Mutations in a minibinder against ribosomal protein uS19

The surface this binder covered on small ribosomal subunit protein uS19 from Chlamydia felis was one face of a helix, together with the loops and short strand that follow it. The helix presented lysines and an arginine beside a patch of alanine, methionine and leucines, and a tryptophan sat just past the strand. The binder was a helical miniprotein of 75 residues that met this surface mainly with its first two helices. Everything described here, structures and binding effects alike, was computed rather than measured.

Target sequence: MGRSLRKGPFVDHSLIKKVRAMNLLEKKAPIKTWSRRSMITPEMIGHTFEVHNGKKFLTVFVSETMVGHKLGEFSPTRMFKSHPVKKG

Starting binder: GEGESEEEEEEEMENEELAKIIISLFMELAEKYRRGEMSLREVRRKMEELLALVDDPRLKRRLSRIARAILRALQ

At the start, binder helix 1 ran from target W34, past K18, to target L25 and K27. Binder helix 2 covered target R20, A21 and L24, and binder D55, in a loop, paired with target K17. All mutations below were in the binder, and each variant was built on and compared with the baseline, meaning the best design up to that point.

For the R35->K variant, the predicted strength of binding held level. This helix 1 position had no lasting contact with the target as either arginine or lysine, and the positive charge was preserved, so the interface had little reason to change. The starting design remained the baseline.

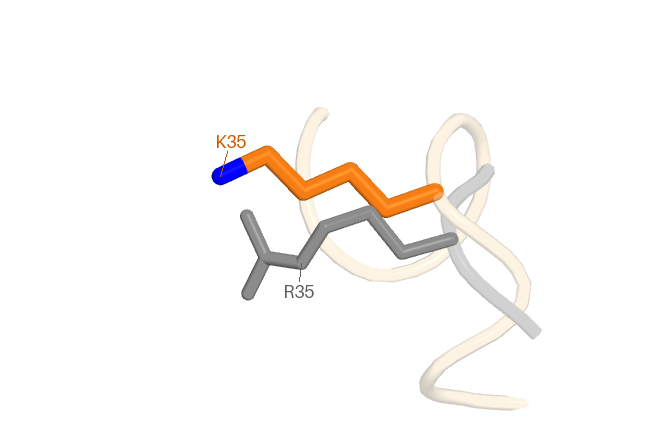
R35->K, with no target residue near enough to draw, in the close-up colours of gray for the old side chain, orange for the new and blue for the target. In every panel, a dashed line is a polar contact in that particular model; a bond that most other predictions lack is treated as absent in the text.

The variant with G1->H, L18->M and E31->R was predicted to bind slightly more tightly than the baseline. Binder positions 1, at the chain's tip, and 31, in helix 1, made no consistent target contact before or after. Methionine at 18, also in helix 1, lay against target K17 and K18 as leucine had. Elsewhere, binder L53 reached target K17 and binder E17 left target W34. A flexible methionine may have fitted the lysine stems a little better, but it was not tested alone. All three mutations went into the baseline.

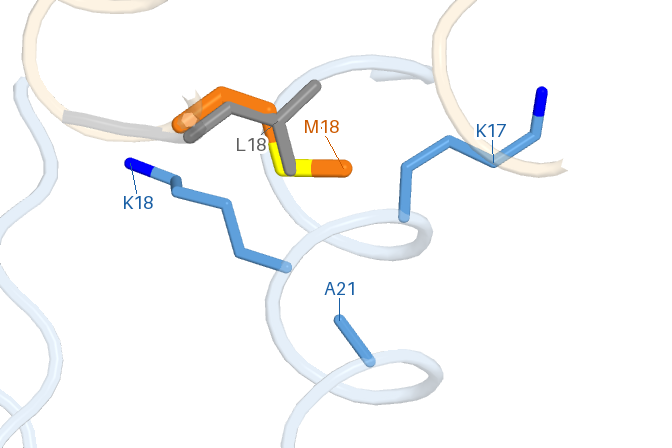
L18->M beside target K17, K18 and A21.

Together, M13->R, E14->N and E17->Q in helix 1 were unfavorable for predicted binding. Binder E14 had formed a salt bridge with target K18 and hydrogen bonds to target T33 and the backbone of W34 and S35. The shorter, neutral asparagine hydrogen-bonded to target S14 and K18 and no longer reached that loop. Binder Q17 hydrogen-bonded to target K18 but left target K32, while binder R13 still lay on the tryptophan. Losing the glutamate's network was a likely cause, though the effects could not be separated. The variant was dropped.

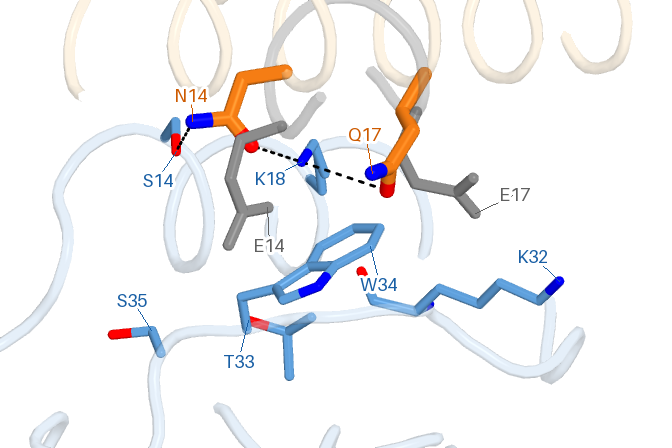
E14->N and E17->Q with target S14, K18 and K32 through S35.

The computed verdict on E17->Y was that binding worsened. Tyrosine kept the glutamate's contacts with target K18 and K32 and even added a hydrogen bond to the latter's backbone. However, binder E10, M13 and E14 all lost their packing against target W34. The bulky ring seemed to gain its own contact at its neighbours' expense, which is a reason to look beyond the mutated residue. The baseline kept E17.

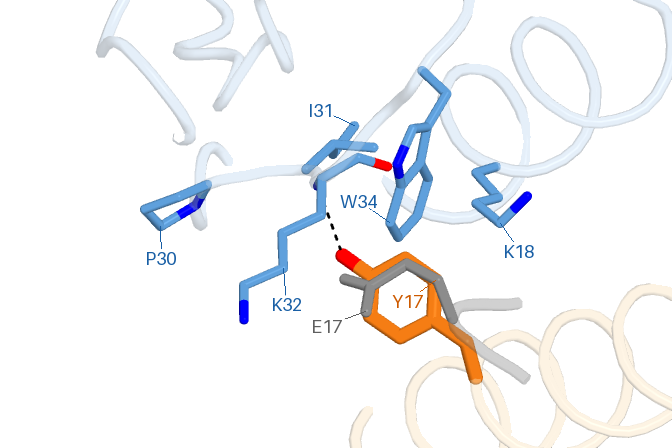
E17->Y among target K18, P30, I31, K32 and W34.

With M13->H, predicted affinity probably diminished relative to the baseline. Histidine stayed against target W34 and added a hydrogen bond to it, while farther along helix 1, binder E28 shifted from target L25 to K27. If the loss was real, a pliable, nonpolar methionine may have covered the indole ring better than a rigid, polar imidazole did. Methionine stayed.

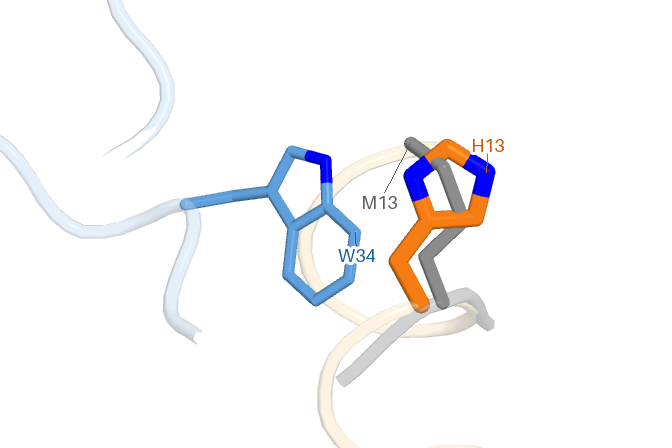
M13->H next to target W34.

Given E10->R, E17->Q and K46->I, the variant was expected to roughly equal the baseline in binding. Arginine at 10 rested on target W34, as glutamate had. Glutamine at 17 kept target K18 and K32 and added a hydrogen bond to the latter's backbone. In helix 2, binder K46 had only grazed target L24, whereas isoleucine leaned on target L25. These gains may have been offset when binder E14 and L53 lost packing with target S14 and K17, respectively. None of the mutations was kept.

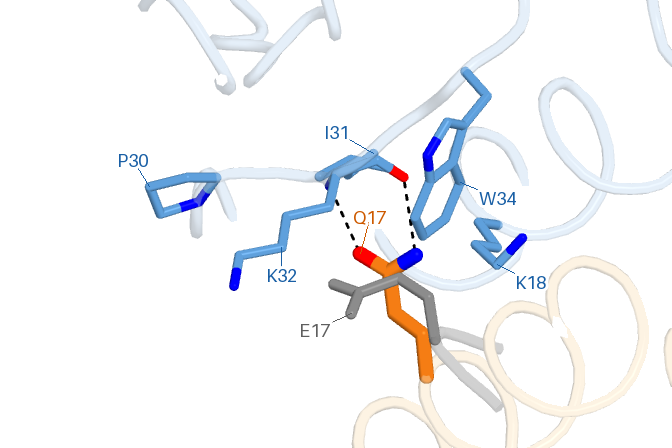
E17->Q with target K18, P30, I31, K32 and W34.

For the variant with M13->F, L25->Y and L50->F, the modelled strength of binding shrank sharply. In the baseline, binder M13 lay on target W34, binder L25 in helix 1 fitted among target A21, M22, L25 and K27, and binder L50 in helix 2 covered target A21 and L24. The variant could not be placed reliably on the target, so its new contacts were unknown. Two aromatic rings near target A21 could have crowded a closely packed region, but that was only a guess. The baseline was unchanged.

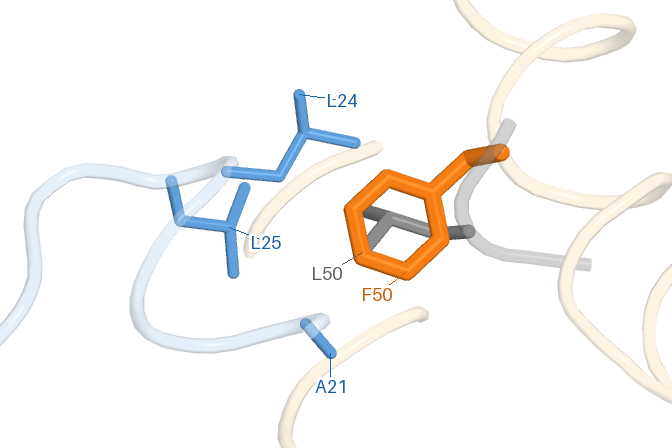
L50->F near target A21, L24 and L25.

The complex with the E10->I variant was predicted to be tighter than the baseline's. Both side chains, early in helix 1, touched target W34, but isoleucine offered the ring a hydrocarbon surface with no carboxylate to keep solvated. Binder E17 also moved from target K18 onto W34. Because this mutation came alone, the gain belonged to it, and better hydrophobic packing on the tryptophan was the natural reading. I10 joined the baseline.

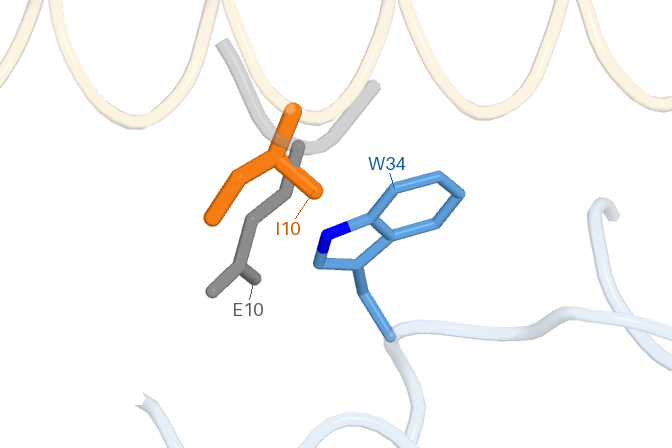
E10->I next to target W34.

E17->D was neutral for predicted binding. The shorter acid gave up contact with target K32 and W34 and formed a salt bridge with target K18, while binder E14 lost its hydrogen bond to the target W34 backbone and gained one to target S14. The trades apparently balanced, and the baseline stayed as it was.

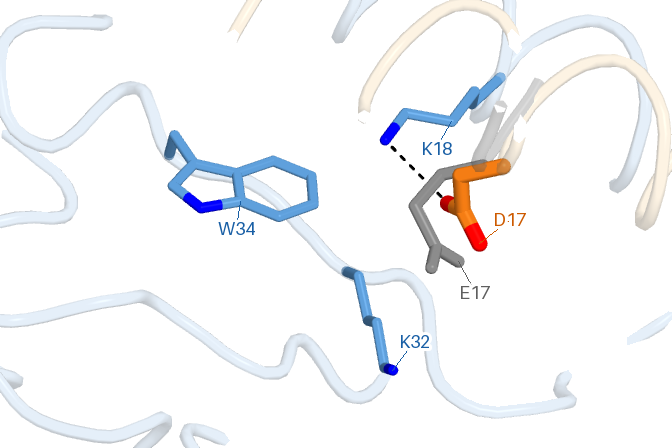
E17->D with target K18, K32 and W34.

For E17->I, E48->R, E49->K and S64->T, the computed verdict was steady binding. Isoleucine at 17 kept target K32 and W34 and also touched K18, suggesting that this position did not need a charge. In helix 2, lysine at 49 lay on target L24 as glutamate had. Binder positions 48, in helix 2, and 64, in helix 3, had no regular target partner in either form. The set was not carried forward.

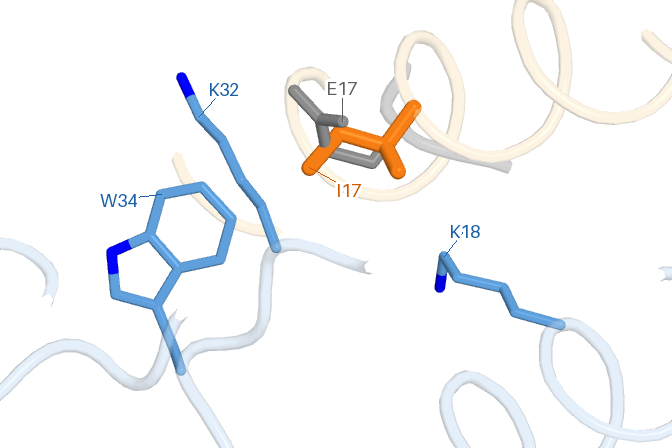
E17->I beside target K18, K32 and W34.

With M13->R, L29->A, E42->S and E49->K, predicted affinity fell far below the baseline's. Binder L29 in helix 1 had packed against target L25, which alanine could hardly reach. Arginine at 13 still touched target W34, but nearby, binder E14 lost its salt bridge to target K18. Binder position 42 in helix 2 stayed out of the interface, and 49 stayed on target L24. The lost leucine packing and the new charge beside the tryptophan were both reasonable suspects. The variant was discarded.

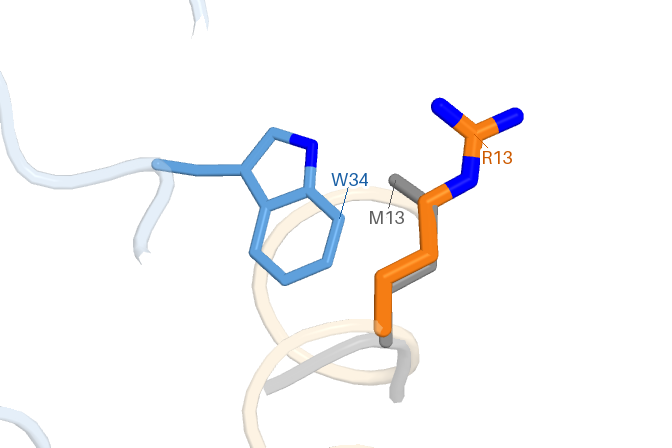
M13->R next to target W34.

Given E14->I, L25->F and D55->Y, the variant was expected to fall far short of the baseline in binding. No trustworthy bound arrangement emerged, so only the old contacts offered clues. Binder E14 and D55 had formed salt bridges with target K18 and K17, which neither replacement could make, and phenylalanine put a ring where binder L25 had fitted against the target helix. Any of the three could have contributed, and none was kept.

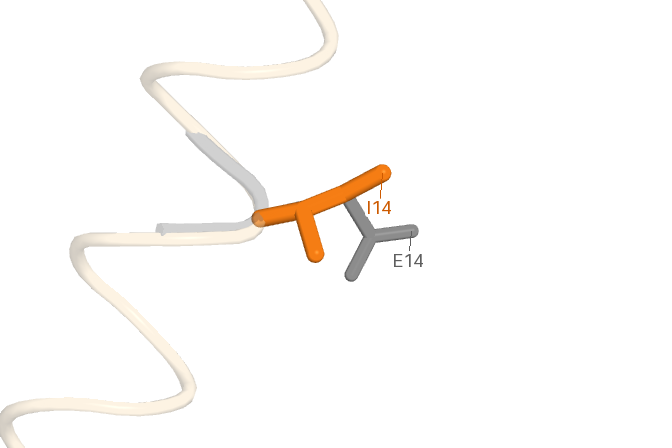
E14->I with the old binder laid onto the new pose and no target residue near enough to draw.

For the variant with M13->W, M18->V, I21->L and I22->F, all in helix 1, predicted binding strength dropped steeply. Tryptophan at 13 still met target W34, valine at 18 kept target K18 but lost K17, and leucine at 21 kept target K18 and M22. Phenylalanine at 22 pressed on target A21, which isoleucine had only brushed. Meanwhile binder I10 came off target W34, and binder E14 lost both its salt bridge and its hydrogen bond to that tryptophan's backbone. Reshaping so much of one face probably changed how the helix sat. The baseline stood.

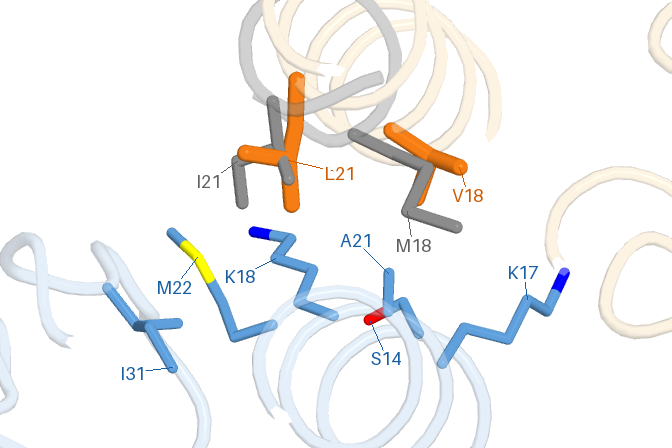
I21->L and M18->V with target S14, K17, K18, A21, M22 and I31.

The variant with M18->L, L40->M and D55->E was modelled to bind about as tightly as the baseline. Leucine at 18 touched the same two target lysines, casting doubt on whether methionine explained the earlier slight gain. Glutamate at 55 preserved the salt bridge with target K17 and added some packing against it, while position 40 in helix 2 remained outside the interface. These mutations were not adopted.

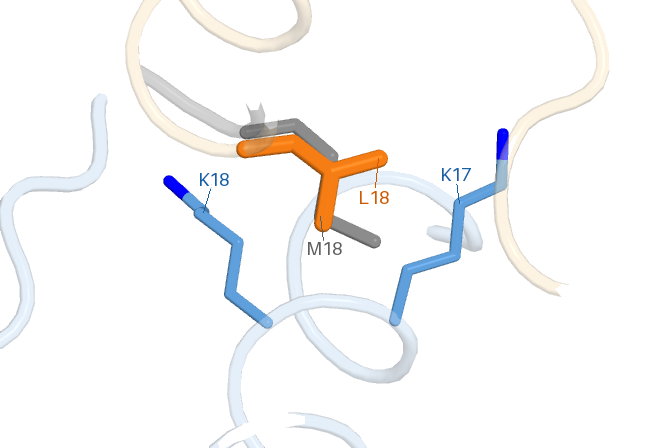
M18->L against target K17 and K18.

The combination of E14->N, E17->Q and E42->R was unfavorable for computed binding. Asparagine again hydrogen-bonded to target S14 and K18, losing the salt bridge and the bonds to target T33 and the W34 backbone. Glutamine at 17 traded target W34 for K18 and bonded to the target K32 backbone, and position 42 still had no stable contact. Since E17->Q had been tolerated in a variant that kept E14, the asparagine was the likeliest cause. The baseline did not change.

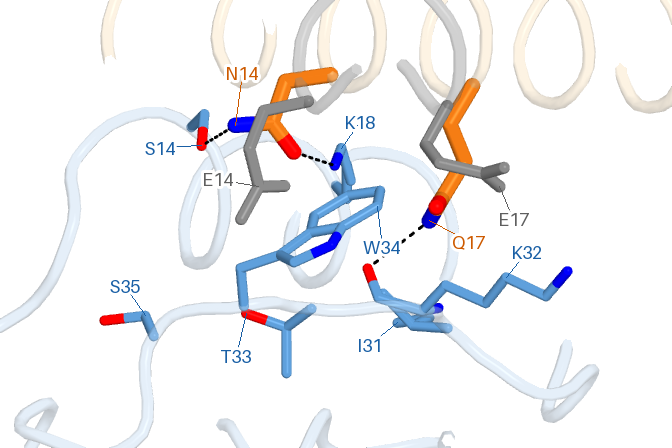
E14->N and E17->Q with target S14, K18 and I31 through S35.

On E49->K alone, the predicted verdict was no real change in binding. Both side chains lay against target L24. Reversing the charge made little difference, presumably because the leucine met the hydrocarbon stem that glutamate and lysine both have. The baseline kept E49.

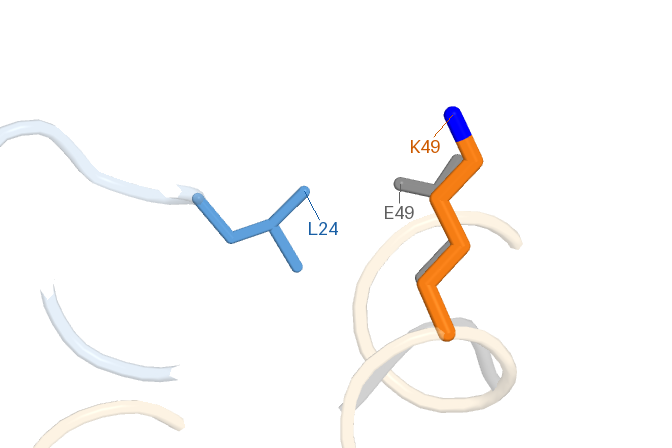
E49->K next to target L24.

With K32->R, K46->L, E48->R and E49->K, predicted affinity improved slightly over the baseline. Binder K32, late in helix 1, had made no lasting target contact, whereas arginine lay against target L25 and hydrogen-bonded to its backbone. Leucine at 46 lost a marginal contact with target L24, position 48 stayed out of the interface, and lysine at 49 kept target L24. The long reach and hydrogen bond donors of binder R32 made it the most plausible contributor, although no variant isolated it. All four mutations were kept.

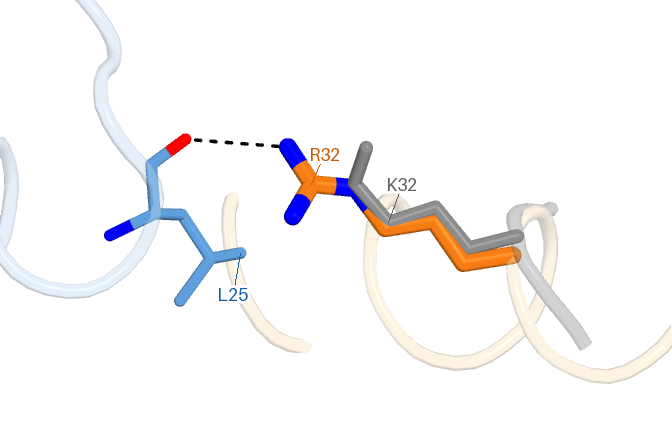
K32->R next to target L25.

That variant was the best overall, and it was predicted to bind far better than the starting design. It carried G1->H, E10->I, L18->M, E31->R, K32->R, K46->L, E48->R and E49->K.

Final binder: HEGESEEEEIEEMENEEMAKIIISLFMELARRYRRGEMSLREVRRLMRKLLALVDDPRLKRRLSRIARAILRALQ

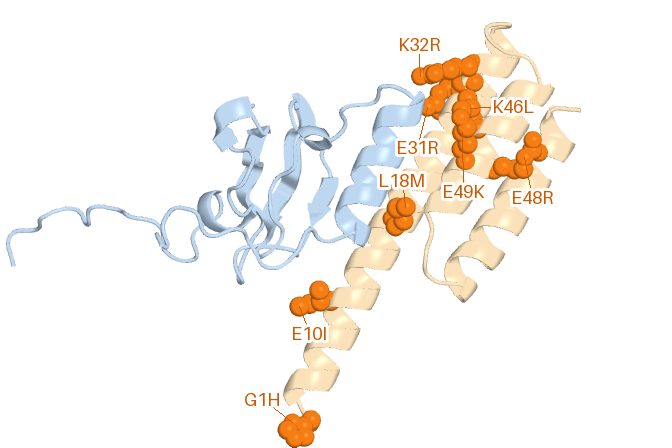
The whole final complex, with the target pale blue, the binder pale orange and side chains that differ from the start as orange spheres.

Taken together, the predictions favored nonpolar cover for target W34, from isoleucine at binder position 10 and probably methionine at 13. Next to these they favored glutamate at 14, long enough to link target K18 with T33 and the backbone of W34 and S35. Along the target helix, the best design used aliphatic side chains at binder positions 21, 25, 29, 50 and 53. Methionine or leucine appeared to serve at 18, and either acid at 55 paired with target K17. Arginine at binder position 32 may have added a little at the edge, while 49 accepted either charge and 17 accepted several small or medium side chains.

The predictions argued against tyrosine at binder position 17 and probably histidine at 13, even though each added a hydrogen bond. On the weaker evidence of combined mutations, they also argued against removing the acid at 14, trimming the leucine at 29, and crowding aromatic rings around target A21 from binder positions 22, 25 or 50.